The binder covers a largely hydrophobic surface on a STAS domain-containing protein, where a β-strand with an accessible backbone runs beside helices and loops. The binder is a nanobody (VHH). All structures and all effects of edits described here are inferred from computer predictions, not measured.

Target sequence: MPSIATMAETLCALPLDGEIVLDVSALAAPDLSVVQLIHSLRSEATAQGGDVRLSAPAGEALTALLHRGGFTDAMTPDDNAFWFHGVPLQ

Starting nanobody: EVQLVESGGGLVQPGRSLTLSCAASGFDFTAYEMGWYRQAPGKQRELVAAILGGSIEYADSVKGRFTISRDNAKNSIYLQMNSLRPEDTALYYCAATLRGAISITYWGQGTQVTVSS

This is the structural model for those sequences.
Amino acid sequence: MPSIATMAETLCALPLDGEIVLDVSALAAPDLSVVQLIHSLRSEATAQGGDVRLSAPAGEALTALLHRGGFTDAMTPDDNAFWFHGVPLQ
Amino acid sequence: EVQLVESGGGLVQPGRSLTLSCAASGFDFTAYEMGWYRQAPGKQRELVAAILGGSIEYADSVKGRFTISRDNAKNSIYLQMNSLRPEDTALYYCAATLRGAISITYWGQGTQVTVSS
Repeated sequence: MPSIATMAETLCALPLDGEIVLDVSALAAPDLSVVQLIHSLRSEATAQGGDVRLSAPAGEALTALLHRGGFTDAMTPDDNAFWFHGVPLQ
Repeated sequence: EVQLVESGGGLVQPGRSLTLSCAASGFDFTAYEMGWYRQAPGKQRELVAAILGGSIEYADSVKGRFTISRDNAKNSIYLQMNSLRPEDTALYYCAATLRGAISITYWGQGTQVTVSS
């Protein structure tokens, strides 16, 4: 499995100007760097005029990471739609 | 710019055939799993056929009737649809997936296939 830095370099170099769906179900033990990578992909896609979505709402591990990282403290409606497909937190 | 442009949809009678085409550009075509998906009104989008290298997968509902093919020189995939049935009516999408720890899928806009008397 490539390092997060290698993965980030590869994924951020991809064309992000279309409709893109990410599948993170193969990540067995994601950490906060994965959350930061996904944030970077969202930001870059927006800059290119694209749109990024998750194939499924964030699983238990990612949800816990988002809480620990403080991302849920100021979550916008757009962030909720992205991470949780509109399901309310807590 | 990634583009996936579907064509070949239309209105046909049951038992007839159609060929769908998808022209791809803006990415390294041979590295991607290419596939056809379909979505009928009120239903979830479902896999119809996918191809990567020598591996081909079909939904059970279309085995024996549909054939996916891939032309790397033309950056294109095709779906030959024979013996069409009313339940094949759907919006058919071309998709390109790069597999990895995080998999990325690009979607086309779709081409409508309607099978009706």

Numbering is sequential along each chain, with no antibody scheme. Edits are always in the binder, and each trial is compared with the template, the best design so far.

At the start, CDR3 makes most of the interface. Binder S103 and T105 form backbone-to-backbone hydrogen bonds with target D23 and V21, as paired β-strands do. Binder I102 packs against target M7, L11, L22, V24 and L27, binder I104 against target L11, L14, I20 and L22, and binder L98 against target L14. Binder Y106 rests on target P15 and I20 and hydrogen-bonds to the P15 backbone. The binder's framework residues E1 and V2 use their backbones to hydrogen-bond with target D17.

Trial 1 makes G100V and I104F in CDR3, and the variant is predicted to bind worse. Binder G100 only grazes target A26, whereas I104 sits among aliphatic side chains. A rigid aromatic ring may fit poorly there, or valine may restrict a bend that glycine allows. The variant cannot be placed reliably, so both remain guesses.

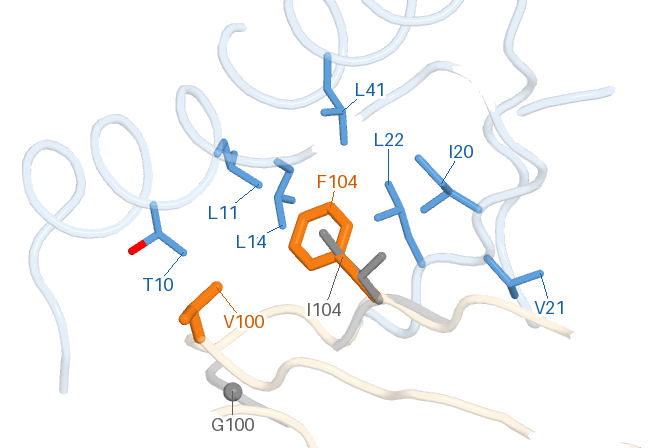
I104F and G100V near target L11, L14, I20 and L22, with old side chains gray, new ones orange and target residues blue. In every panel, a dashed line is a polar contact in that particular model; a bond that most other predictions lack is treated as absent in the text.

Trial 2 combines G26L, L98D and S103I, and predicted affinity is lower. In the template, G26 of CDR1 brushes target P15, L98 covers target L14, and S103 pairs with target D23. No dependable pose emerges, though placing a charged aspartate against a leucine is one plausible cost.

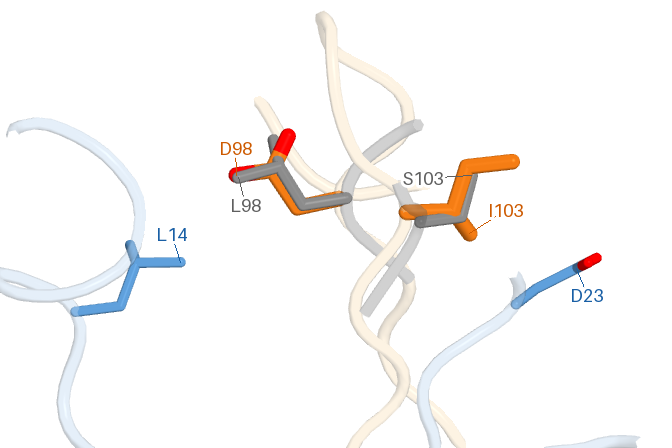
S103I and L98D beside target L14 and D23, with the variant laid onto the template's pose.

Trial 3 introduces A101P and I104V, which together are expected to enhance affinity. Where binder A101 only skims the surface, proline packs against target P2 and M7, and its ring may also stiffen CDR3. The smaller V104 keeps target L14 and L22 but gives up L11 and I20, and binder L98 loosens from target L14. The new packing suggests that proline helps, although the edits are not tested separately. Both enter the template.

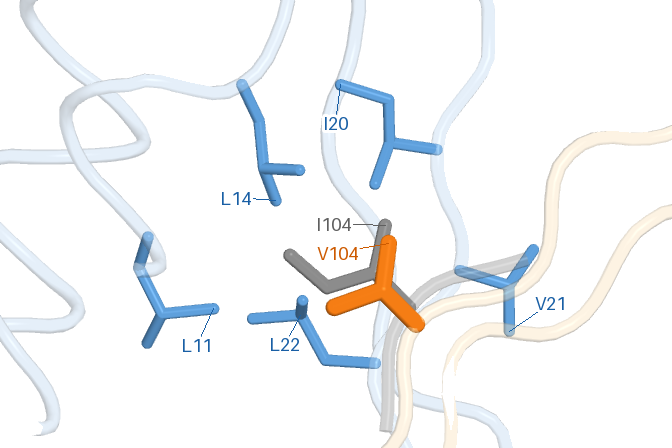
I104V among target L11, L14, I20, V21 and L22.

Trial 4, with P101S, S103T and V104I, is predicted to bind far worse. Serine removes the ring that meets target P2 and M7, threonine adds a branch opposite target D23, and isoleucine restores the starting residue. The new contacts are uncertain. Since the starting design accommodates I104, the other edits are the likelier causes.

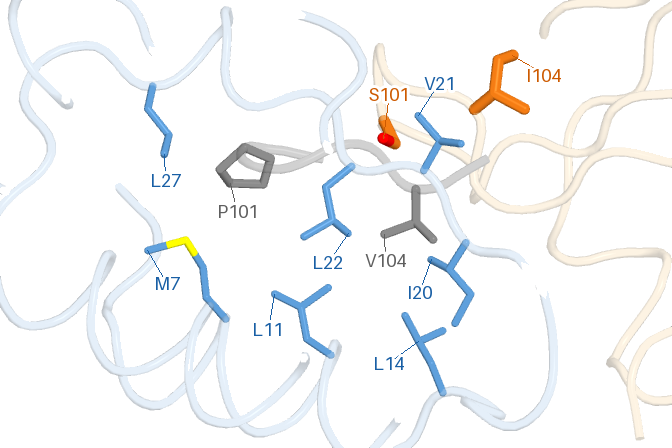
P101S and V104I near target M7, L14, L22 and L27, with the variant laid onto the template's pose.

Trial 5 pairs L98W with T105N, and predicted affinity is much lower. Binder L98 lies lightly against target T10 and L14, where tryptophan may be too bulky. Binder T105 pairs with target V21, and asparagine favors strand geometry less than threonine does. Without a trustworthy pose, neither explanation can be checked.

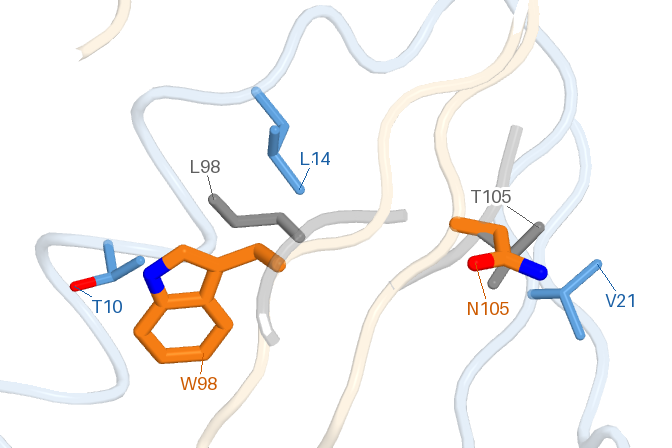
T105N and L98W with target T10, L14 and V21.

Trial 6 makes G26M and T105M, leaving predicted affinity about the same. Binder M26 has no lasting contact, and M105 keeps the backbone bond to target V21, so that bond does not require threonine. Binder L98 regains target L14 while V104 loses target L22, perhaps an even trade. The template stays as it is.

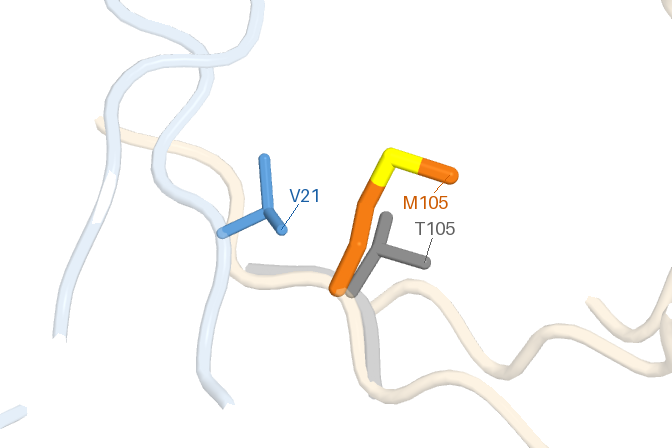
T105M beside target V21.

Trial 7 brings together G26H, P101R and I102L, which are expected to reduce affinity sharply. Arginine puts a long, charged chain where proline meets nonpolar target P2 and M7. Leucine moves the branch point of a side chain nestled among target M7, L11, L22, V24 and L27. Either could spoil the fit, but the variant's position is unresolved.

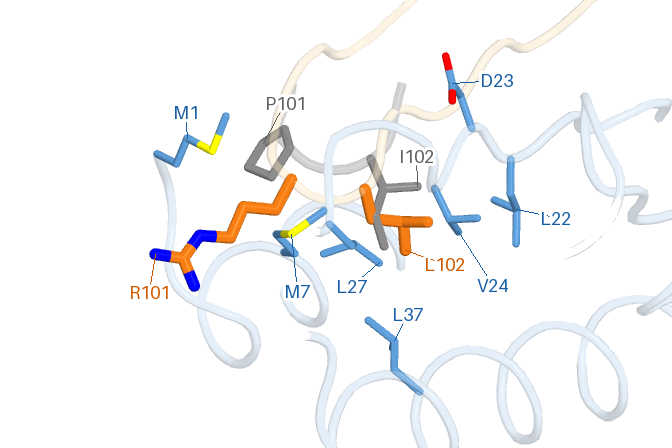
I102L and P101R near target M7, L22, V24 and L27.

Trial 8 tests I102V and S103Q, and the design is predicted to bind much worse. Valine shortens the binder's reach into the hydrophobic patch around target L22 and V24, while glutamine lengthens the side chain opposite target D23. An underfilled patch is a reasonable inference, though there is no firm model of the new contacts.

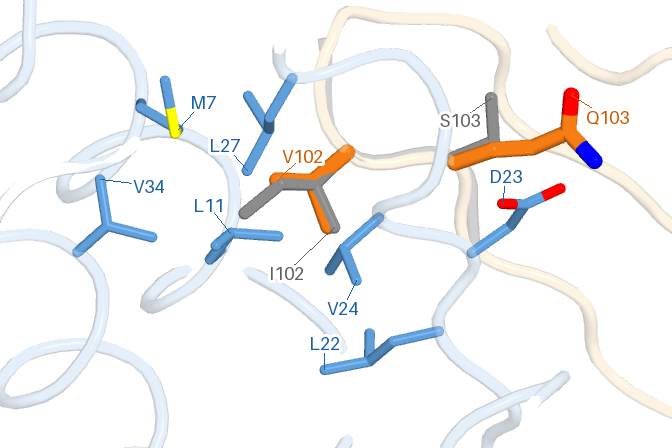
I102V and S103Q with target M7, L22, D23, V24 and L27.

In trial 9, P101V and I102L give lower predicted affinity. Binder V101 keeps target P2 but exchanges M7 for L27. Binder L102 holds target M7, V24 and L27 but loses L11 and L22. Further along, binder V104 shifts from target L22 to I20, and framework W107 leaves target V21. Both edits preserve hydrophobicity, so shape appears to matter here as well.

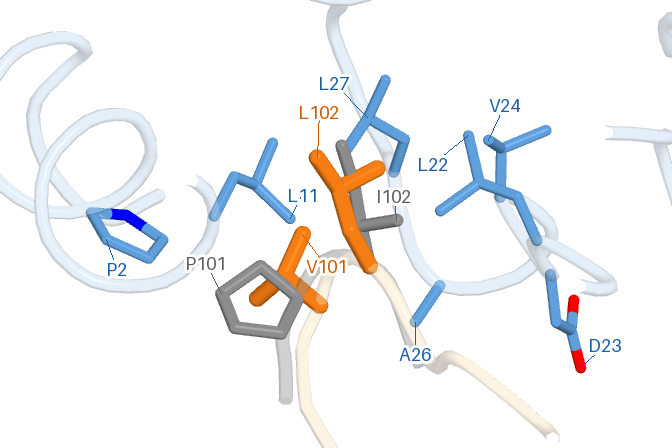
I102L and P101V among target P2, L11, L22, V24 and L27.

Trial 10 makes P101W and Y106L, and predicted affinity falls steeply. Tryptophan is much larger than the proline lying against target P2 and M7. Leucine lacks tyrosine's ring and hydroxyl, which suit packing and hydrogen bonding at target P15. Both ends of the binding segment may suffer, and no convincing pose is found.

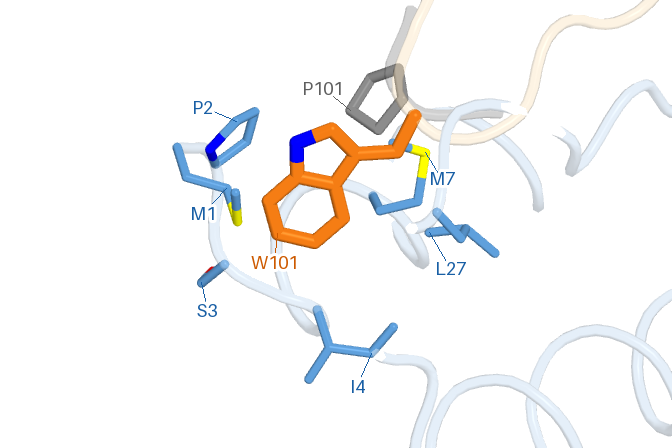
P101W near target P2, I4, M7 and L27.

Trial 11, carrying P101G, S103R and Y106K, is predicted to bind far worse. Glycine gives up proline's packing and rigidity, and lysine replaces the aromatic face on target P15 and I20 with a flexible, charged chain. Arginine could in principle pair with target D23, but the modelled complex is too uncertain to show this.

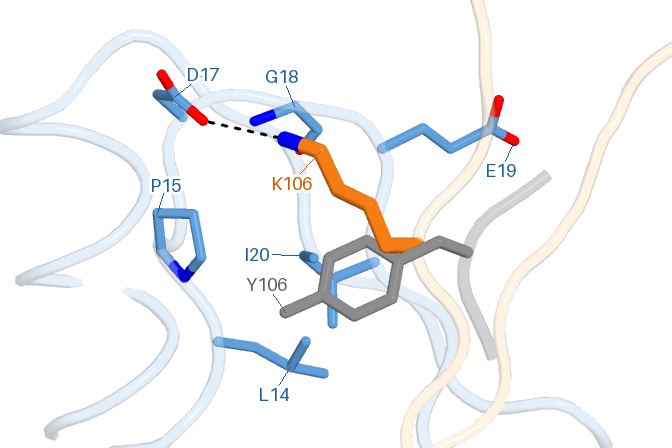
Y106K beside target L14, P15, D17 and I20.

Trial 12 introduces T30I, A31N and T105Y, and predicted affinity is higher. Neither CDR1 position makes steady contact before or after. Binder Y105 retains the backbone bond to target V21 and adds packing against target D23, while binder I102 trades target L11 for I38. Tyrosine suits a strand and can lie across its neighbor, making it the likeliest contributor, though it is not tested alone. All three edits join the template.

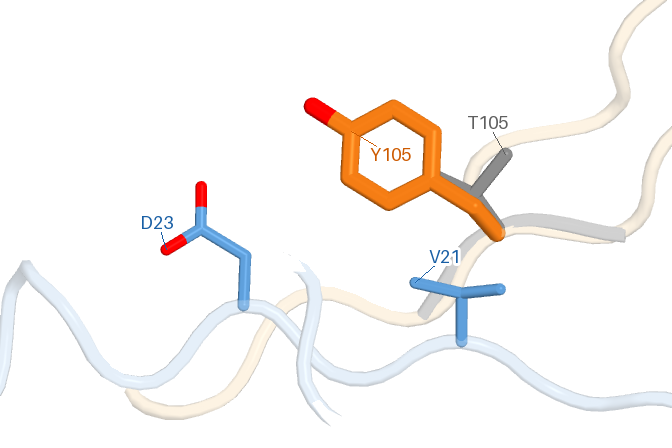
T105Y with target V21 and D23.

Trial 13 combines G26I and S103H, which are expected to reduce affinity greatly. Binder I26 loses glycine's faint touch on target P15. Binder H103 keeps the backbone bond to target D23 and now packs against it too, but I102 loses target M7. The larger side chain may nudge CDR3 out of place, although these modest changes do not explain so large a drop.

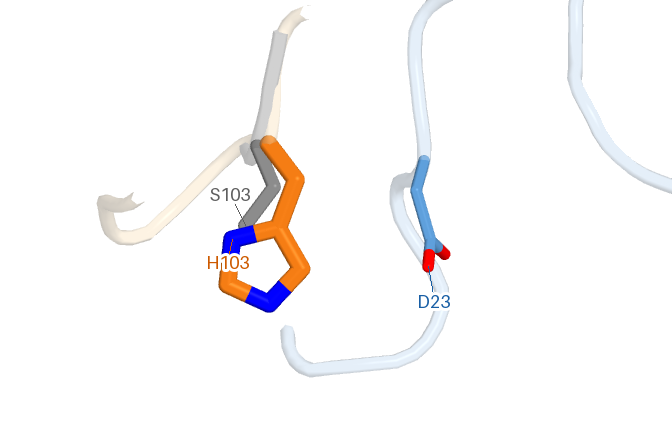
S103H beside target D23.

With I102H and S103M, trial 14 is predicted to bind much worse. Binder H102 keeps target M7 and L22 and hydrogen-bonds to the target D23 backbone, but abandons target V24, L27 and I38. The pose shifts, and binder M103 pairs with target V21 instead of D23. Binder P101 loses its packing, and E1 its bond to target D17. A polar ring in the hydrophobic patch may be what moves the strand out of register.

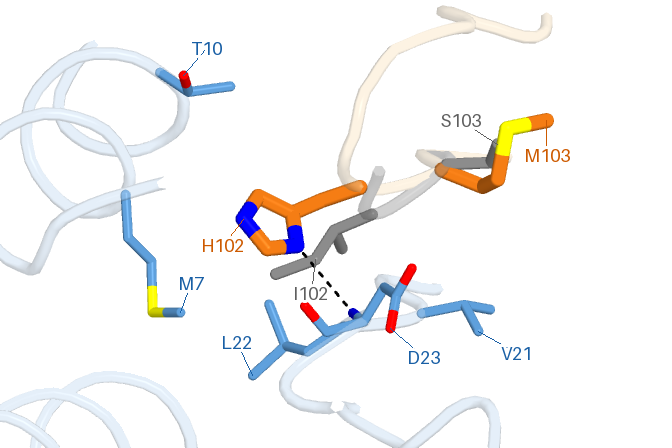
I102H and S103M near target M7, V21, L22 and D23, with the old binder laid onto the new pose.

Trial 15 makes P101F and I102L, and predicted affinity is far lower. Phenylalanine adds bulk beside target P2 and M7, and leucine reshapes the side chain that reaches target L22 and I38. The new arrangement is unclear. Every variant with L102 fares worse, but each also replaces P101, so their effects cannot be separated.

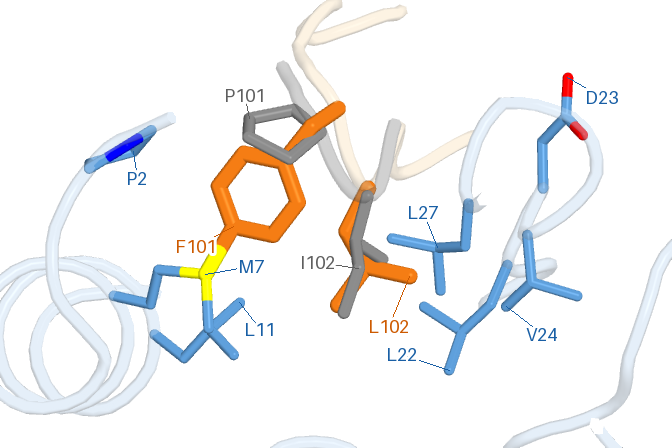
I102L and P101F among target P2, M7, L22, V24 and L27.

Trial 16 pairs D28T with L98I, and the variant is predicted to bind better. Binder position 28, in CDR1, has no stable target contact either way, and I98 grazes target T10 and L14 just as leucine does. The contacts do not explain the gain, which might reflect loop shape or the removal of a negative charge. Both edits are kept.

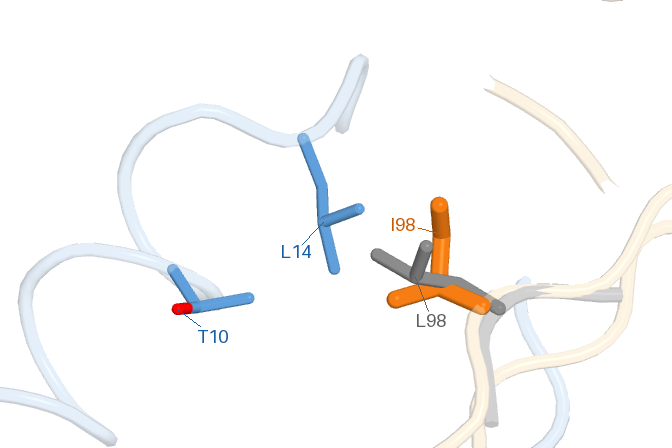
L98I beside target T10 and L14.

This template is the best design overall. It carries D28T, T30I, A31N, L98I, A101P, I104V and T105Y, and is predicted to bind far better than the starting nanobody.

Final nanobody: EVQLVESGGGLVQPGRSLTLSCAASGFTFINYEMGWYRQAPGKQRELVAAILGGSIEYADSVKGRFTISRDNAKNSIYLQMNSLRPEDTALYYCAATIRGPISVYYWGQGTQVTVSS

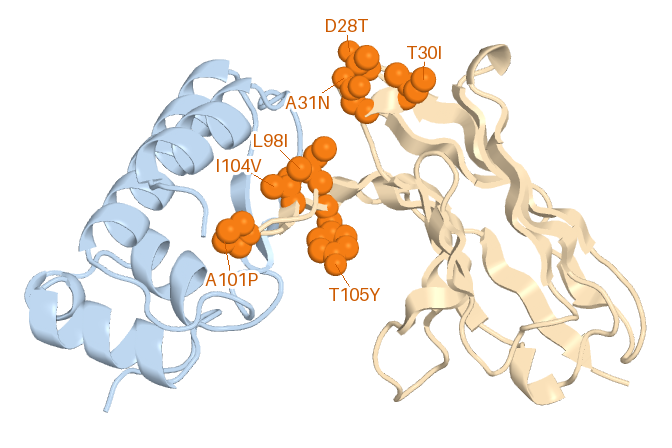
The whole final complex, with the target pale blue, the binder pale orange and side chains that differ from the start as orange spheres.

Against this target, the predictions favor a CDR3 that pairs its backbone with target V21 and D23 and sets compact hydrophobic side chains into the adjoining surface. Binder P101 covers target P2 and M7, binder I102 fits among target L22, V24, L27 and I38, and binder V104 meets target L14 and L22. Of the binder's pairing positions, 103 does best as a small serine, while 105 tolerates methionine and is tyrosine in the best design. Binder Y106 supplies a ring and a hydrogen bond at target P15, and framework E1, V2 and W107 add contacts with target D17, P15 and V21, respectively.

Because the edits come in groups, the warnings are less certain for any single position. The predictions disfavor designs that replace binder P101, I102, S103 or Y106, even with similar residues, and those with aspartate or tryptophan at 98, phenylalanine at 104 or asparagine at 105. They favor a close fit and undisturbed strand pairing over extra bulk or charge in the hydrophobic patch.